# A nanobody interface, substitution by substitution

The target was the cofilin/actin-depolymerizing factor homolog-related protein from Anaeramoeba flamelloides.

Target sequence: MTGILPTNECIEQFHEFKFSKEDRFIIYKMDEKLTQIEVEKRGTKKESFEEFYNQLPRDDCRYICYHYDFDVNGQQRSKLIFIGWIPSTSKLKNKMIYATTLLSFKNKLRGIGISLQINSPKDLNEERILERIMSKVRK

Starting nanobody, numbered sequentially along the chain: QLQLVESGGGLVQAGGSMRLSCAASGSISISATGWHRQAPGKQRELVAAILDGRTTYDDSVKGRFTISRDNTKNTVYLQMNSLKVEDTAVYYCARHVTEGDISFLYWGQGTQVTVSS

The predicted pose of the binder on its target:
């Protein structure tokens, strides 16, 4: 496994985020030298999925935690999901480093039930998120 | 299921050359392959990577190391020339394979490269 570690702030803000009723997402980014993972940005539930999606770089990588709200048979449900955003158009060095760091970082974020790794922007959409959620629930 | 077989490590004199191989077994779609190394007391770091003819190198190995791919053998090579004592490390092959919206990361077992003065 790589030696790239999150800052203490990454873990502390995740704990706040996990139990927040007002936060929608937290975006993580590695520093320019690719030596550590940092918090880039947080967003509130005032932001739609589309507004979140439009913030993601098309030629660079990120990790995201996202509170996904959905309805099942009239019941409101929520799942905390992890997204590895690693577009094929990103720099090869970044793609490899984010890919090889993903599991160790995700494992430090306790309580994530669903994870996705996205290599094409088109594959991140609400239909795909729901499909992944429903496949885990039914099993 | 993908298995990676690394070979080529060993002991070499400074100034010498060595070639590492990372062969993949099983069915392979588009994949990025990286060579990483971990020297004693240091973190594992990316040395070189290749995807679809694109390559990248760590500054410490530029001009001395060359990564290449043999598509017919599904094998990625790391040619290491002008080796220095500082290149001593365990070298790991990593391959990032993508199928739709699901990705798999595979690691080799590592091969020791030791450069003696």
């Amino acid at each position: 496994m790589t030696g790239i570690l999150p800052t203490n702030e990454c873990i502390e803000q995740f704990h706040e985020f996990k139990f927040s009723k007002e936060d929608r997402f937290i975006i993580y980014k590695m520093d320019e030298k690719l030596t550590q993972i940092e918090v880039e940005k947080r967003g509130t539930k005032k932001e739609s999925f589309e507004e979140f999606y439009n913030q993601l770089p098309r030629d660079d990588c990120r990790y995201i935690c996202y509170h996904y709200d959905f309805d099942v048979n009239g019941q409101q449900r929520s799942k905390l999901i992890f997204i590895g955003w690693i577009p094929s158009t990103s720099k090869l060095k970044n793609k490899m480093i984010y890919a090889t760091t993903l599991l160790s970082f995700k494992n430090k974020l306790r309580g994530i039930g669903i994870s996705l790794q996205i290599n094409s922007p088109k594959d991140l959409n609400e239909e795909r998120i729901l499909e992944r959620i429903m496949s885990k629930v039914r099993k | 299921q993908l298995q990676l077989v690394e070979s080529g490590g060993g002991l070499v004199q400074a100034g010498g050359s060595m070639r590492l191989s990372c062969a993949a077994s099983g069915s392979i779609s588009i994949s990025a392959t990286g060579w990483h190394r971990q020297a004693p007391g240091k973190q594992r770091e990316l040395v070189a990577a290749i995807l679809d003819g694109r390559t990248t190198y760590d500054d410490s190995v530029k001009g001395r190391f060359t990564i290449s791919r043999d598509n017919t053998k599904n094998t990625v090579y790391l040619q290491m020339n002008s080796l220095k004592v500082e290149d001593t490390a365990v070298y790991y092959c990593a391959r990032h394979v993508t199928e739709g919206d699901i990705s798999f990361l595979y690691w080799g077992q590592g091969t020791q490269v030791t450069v003696s003065s």

All structures and binding outcomes described here were computed rather than measured.

## CDR3 and the target's Q117 to R132 region

The first variant, carrying G100Q, D101T, I102L and S103W in the binder's CDR3, was expected to leave binding about as it was. D101 had formed a salt bridge with target R128, which threonine reduced to a hydrogen bond. W103 gave up serine's hydrogen bond to target N119 but spread across target I86, A99, Q117 and N119. Broader packing may have offset weaker polar contacts. The starting design remained the incumbent, the best design so far.

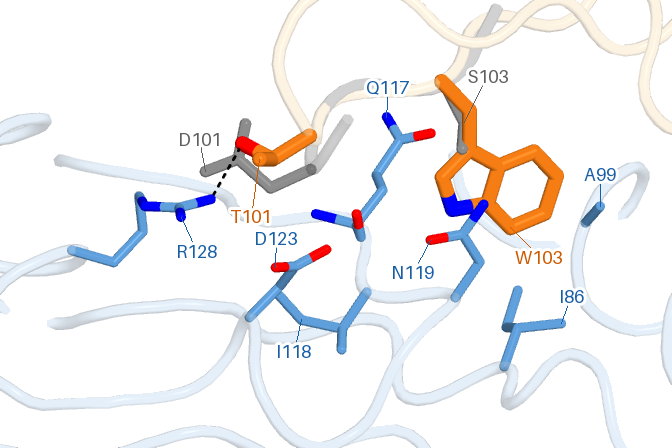
Binder S103W and D101T near target Q117, N119 and R128, with old side chains gray, new ones orange and target residues blue. Throughout, dashed lines are the polar contacts of just the one model drawn; the description keeps to bonds found in a majority of the models.

For I50V, T98I, D101G and S103N, the prediction was that binding went down. Glycine removed both the salt bridge to target R128 and the contact with target D123, while N103 hydrogen-bonded to target Q117 instead of N119. V50 and I98 behaved much like their predecessors. Losing the charge pair with no added packing was a plausible cause.

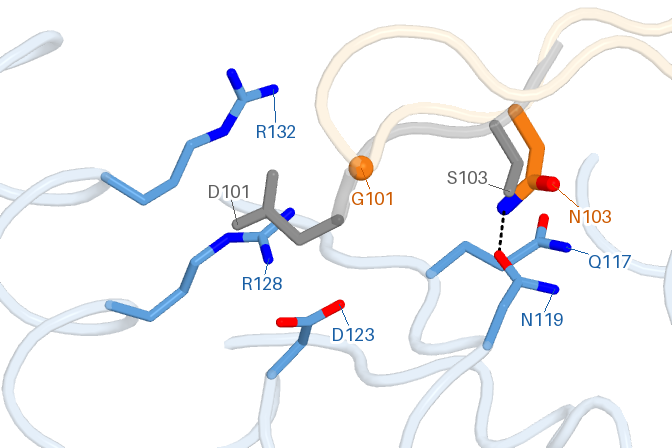
Binder S103N and D101G with target Q117, N119, D123 and R128.

## CDR1 and the helix around target M96

For the binder carrying I30E, A32I, G53D and I102T, the modelled association was favored over the incumbent's. A32 had reached only target M96, whereas the larger isoleucine lay against target L92, K95 and M96, probably covering their nonpolar surfaces more fully. E30 and D53 made no lasting contact, and T102 only grazed the target. Binder R44 also gained a backbone hydrogen bond with target G3. I32 was the likeliest contributor, though it was not tested alone, and all four substitutions were carried forward.

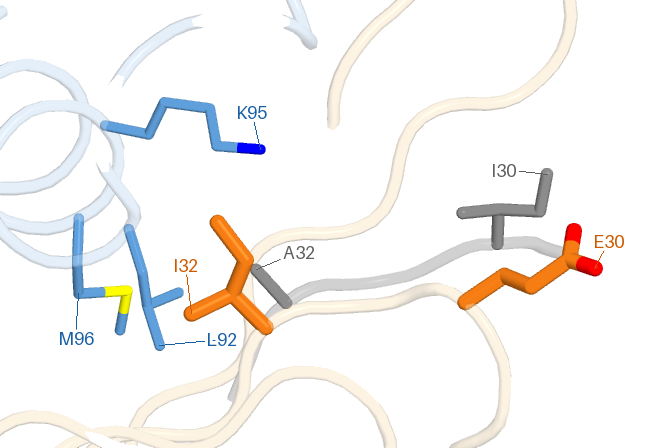
Binder A32I and I30E, shown with target L92, K95 and M96.

The variant with T33Y, T55K, S103H and L105F was predicted to perform far worse than the new incumbent. It had no reliable placement on the target, so its contacts could not be read. T33 had skimmed target M96, S103 had hydrogen-bonded to target N119, and L105 had rested against target T100. Every replacement was larger, making crowding one possibility.

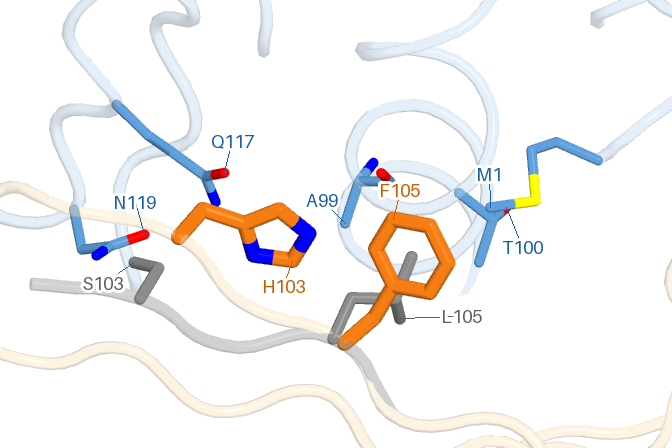
Binder S103H and L105F laid onto the incumbent's pose, near target A99, T100, Q117 and N119.

As a result of T33F and T56K, much of the predicted affinity was lost, and again no dependable complex emerged. T56 had sat against target L92 and K93, where a lysine could have met repulsion from a like charge. This variant also shared an aromatic residue at binder position 33 with the previous one, so either substitution could have been responsible.

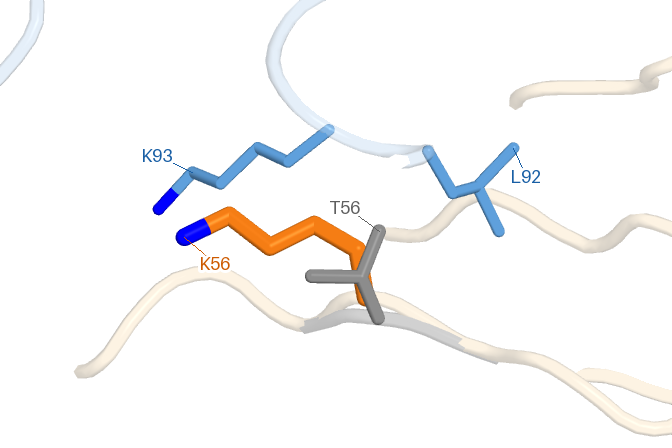
Binder T56K superimposed on the incumbent's pose, beside target L92 and K93.

## CDR2 and CDR3 along target L92 to T100

Together, R54S, T56S, S103Q and L105V were expected to weaken binding. Several changes looked helpful: S54 removed a positive charge near target K95, Q103 hydrogen-bonded to target Q117 and N119, and V105 touched target A99 as well as T100. The visible cost was that S56, lacking threonine's methyl group, no longer reached target K93. The contacts did not clearly explain the decline.

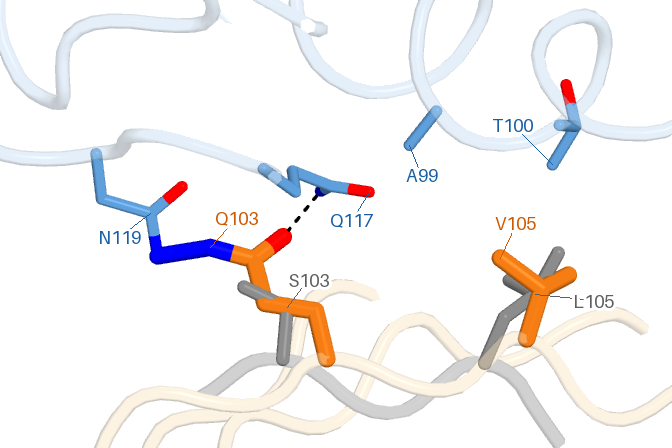
Binder S103Q and L105V with target A99, T100, Q117 and N119.

The computed call for A49G and Y57N was that binding fell sharply. No trustworthy bound arrangement was found. A49 had nestled against target L92 and M96, while Y57 had only brushed target K93. Glycine removed a nonpolar side chain and added flexibility, and losing the tyrosine ring may have further unsettled CDR2.

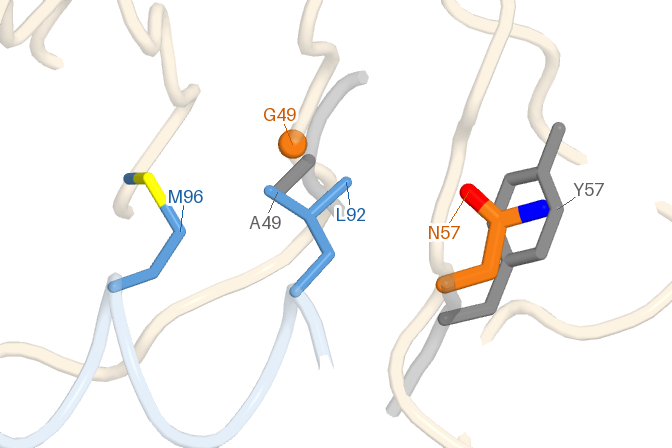
Binder A49G and Y57N, shown with target L92 and M96.

With T56I, Y57R, D101I and L105I, the predicted association was disfavored relative to the incumbent's. The binder adopted a different pose, with I56 against target K93, M96 and I97, and I105 against target L103. I101 lost the salt bridge to target R128 but reached target L116 and I118. These new hydrophobic contacts belonged to a rearranged interface, so they could not be read as simple additions to the old one.

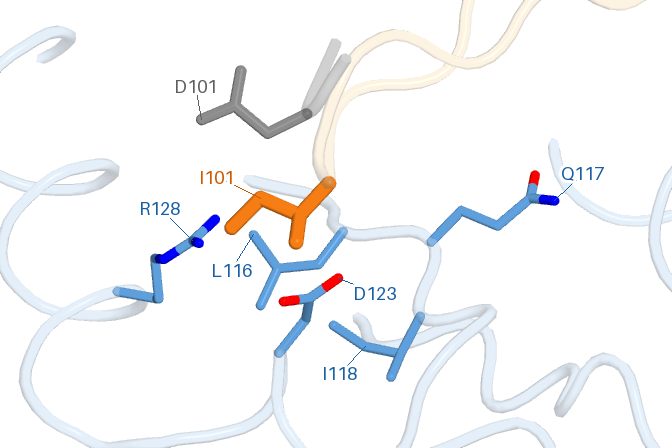
Binder D101I near target L116, Q117, I118, D123 and R128, with the incumbent laid onto the new pose.

The L51K, R54T, G100K and L105S variant performed worse than the incumbent in the predictions. L51 had leaned on target L92, whereas lysine scarcely met it and brought a positive charge toward target K95. S105 gained a hydrogen bond to the backbone of target A99, but those from binder R44 to target G3 and from binder S103 to target N119 disappeared. The scattered losses apparently outweighed the gains.

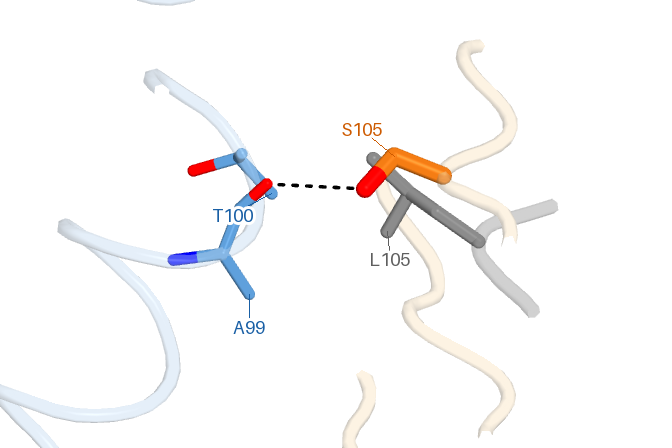
Binder L105S beside target A99 and T100.

As a result of I50V, L51F, T56R and S103Y, computed affinity dropped steeply, and the binder could not be placed with confidence. L51 and T56 had both contacted target L92, and bulkier replacements may not have fitted there. Like the earlier lysine, R56 would also have put a positive charge beside target K93.

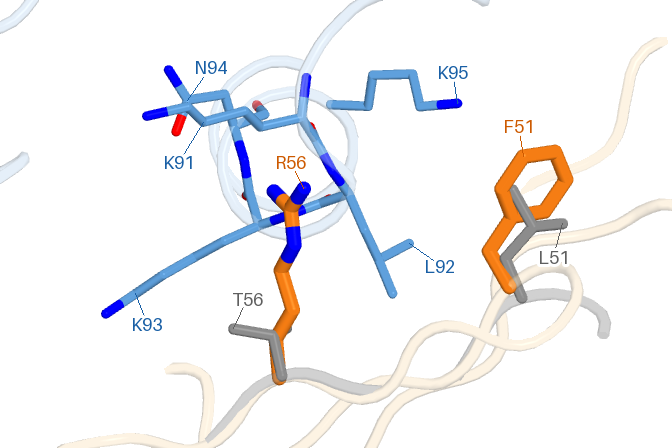
Binder T56R and L51F laid onto the incumbent's pose, along target K91 to K95.

The combination of D52G, T56S, H96V and S103Q was expected to leave binding essentially unchanged. Binder V96 lost histidine's hydrogen bond to target Q117 but added nonpolar contact with target M96, while Q103 made a backbone hydrogen bond with target Q117. These trades may have cancelled out. T56S and S103Q had also appeared in a weaker variant, a reminder that each outcome belonged to a whole combination. The incumbent stayed.

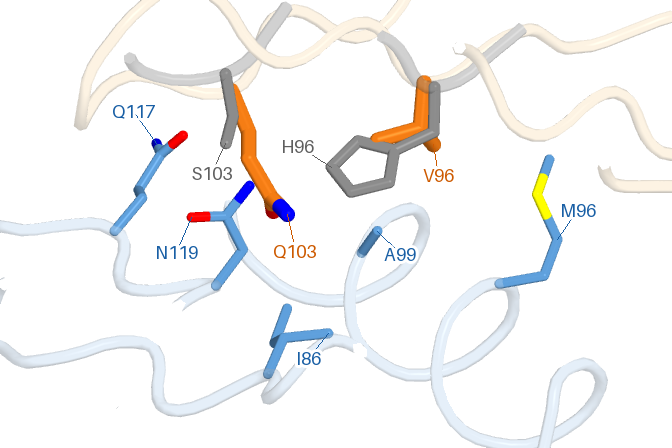
Binder S103Q and H96V among target I86, M96, A99, Q117 and N119.

For the binder carrying L51Q and L105V, the modelled association was favored over the incumbent's. Glutamine kept leucine's contact with target L92 and added a hydrogen bond to target K95. That chemistry suited the site, since methylene groups can lie against a leucine while a neutral amide accepts a bond from a lysine. V105 shifted from target T100 to A99, and binder S103 lost its hydrogen bond to target N119. The new bond offered the clearest explanation, although the substitutions were not separated. Both were carried forward.

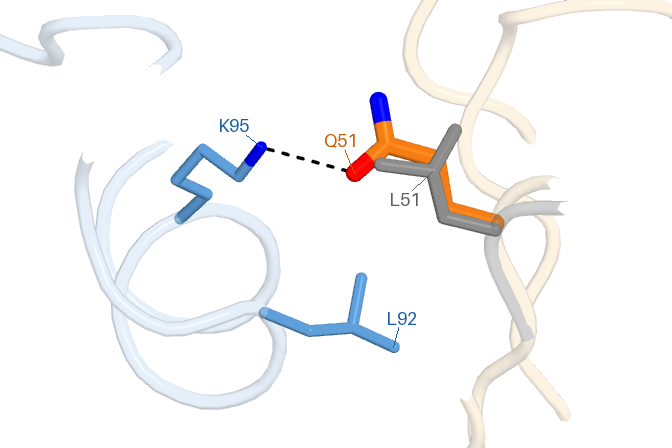
Binder L51Q beside target L92 and K95.

## The base of CDR3 and its CDR2 neighbors

The variant with I50D, T56G, H96F and T102Y was computed to perform far worse than this incumbent. Binder F96 stayed against target A99 but could not hydrogen-bond to target Q117, and G56 surrendered threonine's packing against target L92 and K93. I50 had hardly touched the target, so any harm from aspartate there may have arisen within the nanobody's own fold.

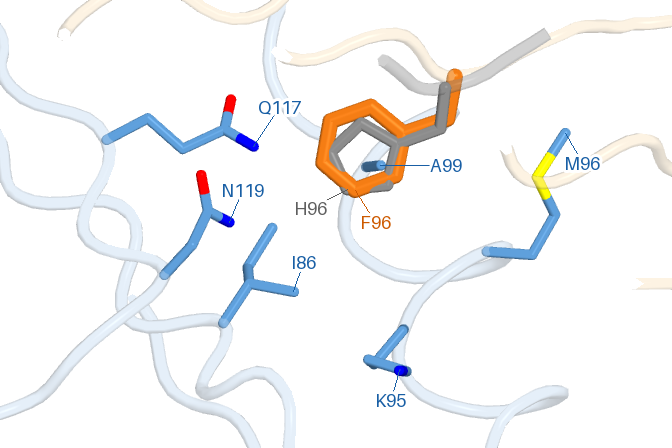
Binder H96F with target I86, K95, M96, A99, Q117 and N119.

With Q51N, H96S, T98D and V105A, a great deal of predicted affinity was lost. The binder moved to a different pose, in which N51 met target K18 and F19, D98 paired with target K79, and S96 had no stable partner. Shortening the side chains at binder positions 51, 96 and 105 probably left too little to hold the original site.

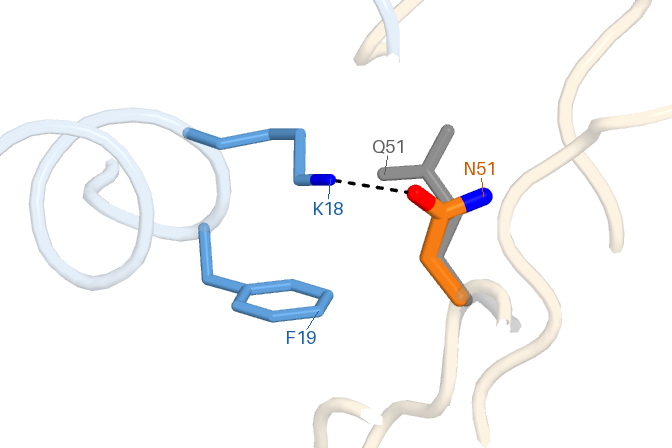
Binder Q51N near target K18 and F19, with the incumbent laid onto the new pose.

For Q51L and R95V, the call was that predicted binding went down. Restoring leucine preserved contact with target L92 but removed the hydrogen bond to target K95, consistent with that bond being useful. Binder residue 95 only grazed target M96 as either arginine or valine, though an effect on the shape of CDR3 could not be excluded.

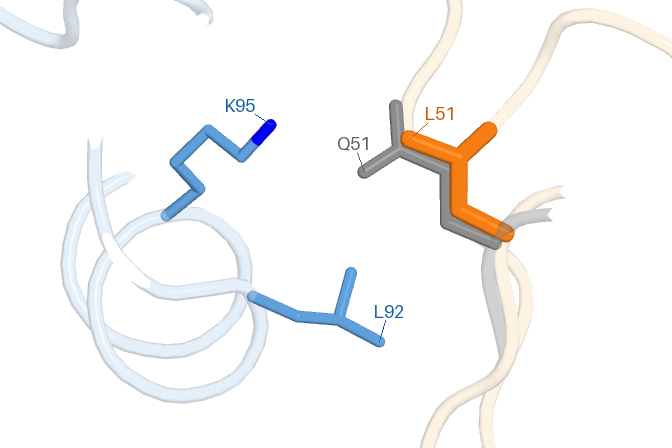
Binder Q51L next to target L92 and K95.

## The surfaces facing target A99 and L92

With T98P, G100R, S103G and V105W, the modelled association was strongly disfavored relative to the incumbent's. W105 covered target M96, A99 and T100, and R100 formed a salt bridge with target E131, although it also approached the like charge of target R128. Meanwhile, G103 lost serine's hydrogen bond and packing with target Q117, and P98 largely let go of target N119. Proline and glycine may also have changed the loop's preferred shape, at a cost the new contacts could not repay.

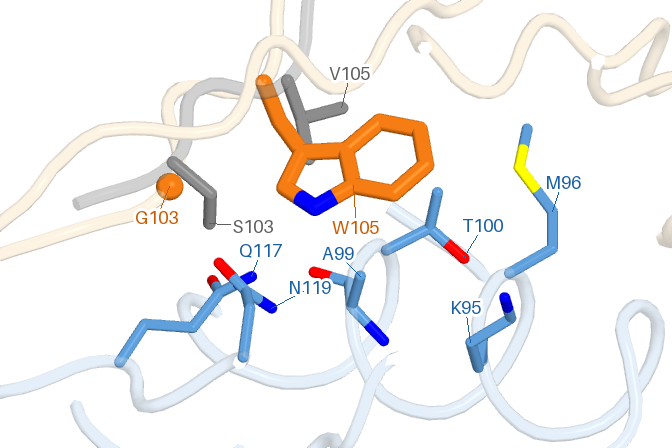
Binder V105W and S103G with target M96, A99, T100, Q117 and N119.

The A49Y and T56M variant was predicted to perform far worse than the incumbent, and it yielded no credible pose. A49 had lain at the edge of target L92 and M96, with T56 against target L92 and K93. A tyrosine ring may have been too large for that space, though the longer methionine could also have interfered.

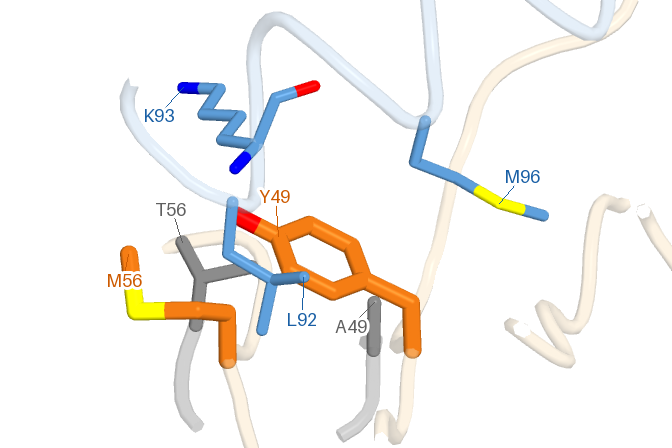
Binder A49Y and T56M overlaid on the incumbent's pose, near target L92, K93 and M96.

## The whole interface

The best design overall carried I30E, A32I, L51Q, G53D, I102T and L105V. It was predicted to bind far better than the starting nanobody, with moderate confidence in its modelled interface.

Final sequence: QLQLVESGGGLVQAGGSMRLSCAASGSISESITGWHRQAPGKQRELVAAIQDDRTTYDDSVKGRFTISRDNTKNTVYLQMNSLKVEDTAVYYCARHVTEGDTSFVYWGQGTQVTVSS

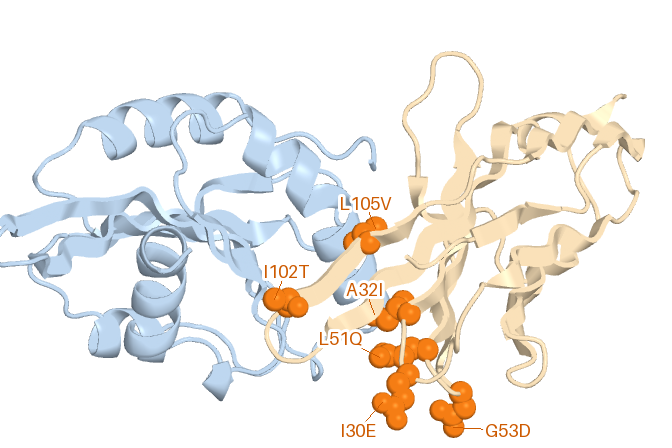
The final complex, with the target pale blue, the binder pale orange and side chains that differ from the start as orange spheres.

The predictions favored a binder that covered the target's helix from L92 to T100 with mostly medium-sized side chains. Hydrophobic I32 lay against target L92, K95 and M96, Q51 offered a neutral hydrogen-bond acceptor to target K95, compact T56 met target L92 and K93, and V105 met target A99. The framework helped too, with binder H36, L46 and W107 along the helix and binder Q43 and R44 at target G3.

Beyond the helix, the favored design used polar CDR3 residues: H96 and S103 hydrogen-bonded to target Q117, T98 contacted target N119, and acidic D101 paired with target R128. Some of these could be traded for added packing with little predicted change, but no such trade brought a gain.

The predictions argued against aromatic residues at binder position 33, glycine or tyrosine at 49, positive charge at 51 or 56 near the target's lysines, and glycine in place of the contacting side chains at 56, 101 or 103. Each of these was tested only alongside other substitutions, so they marked risks rather than isolated causes.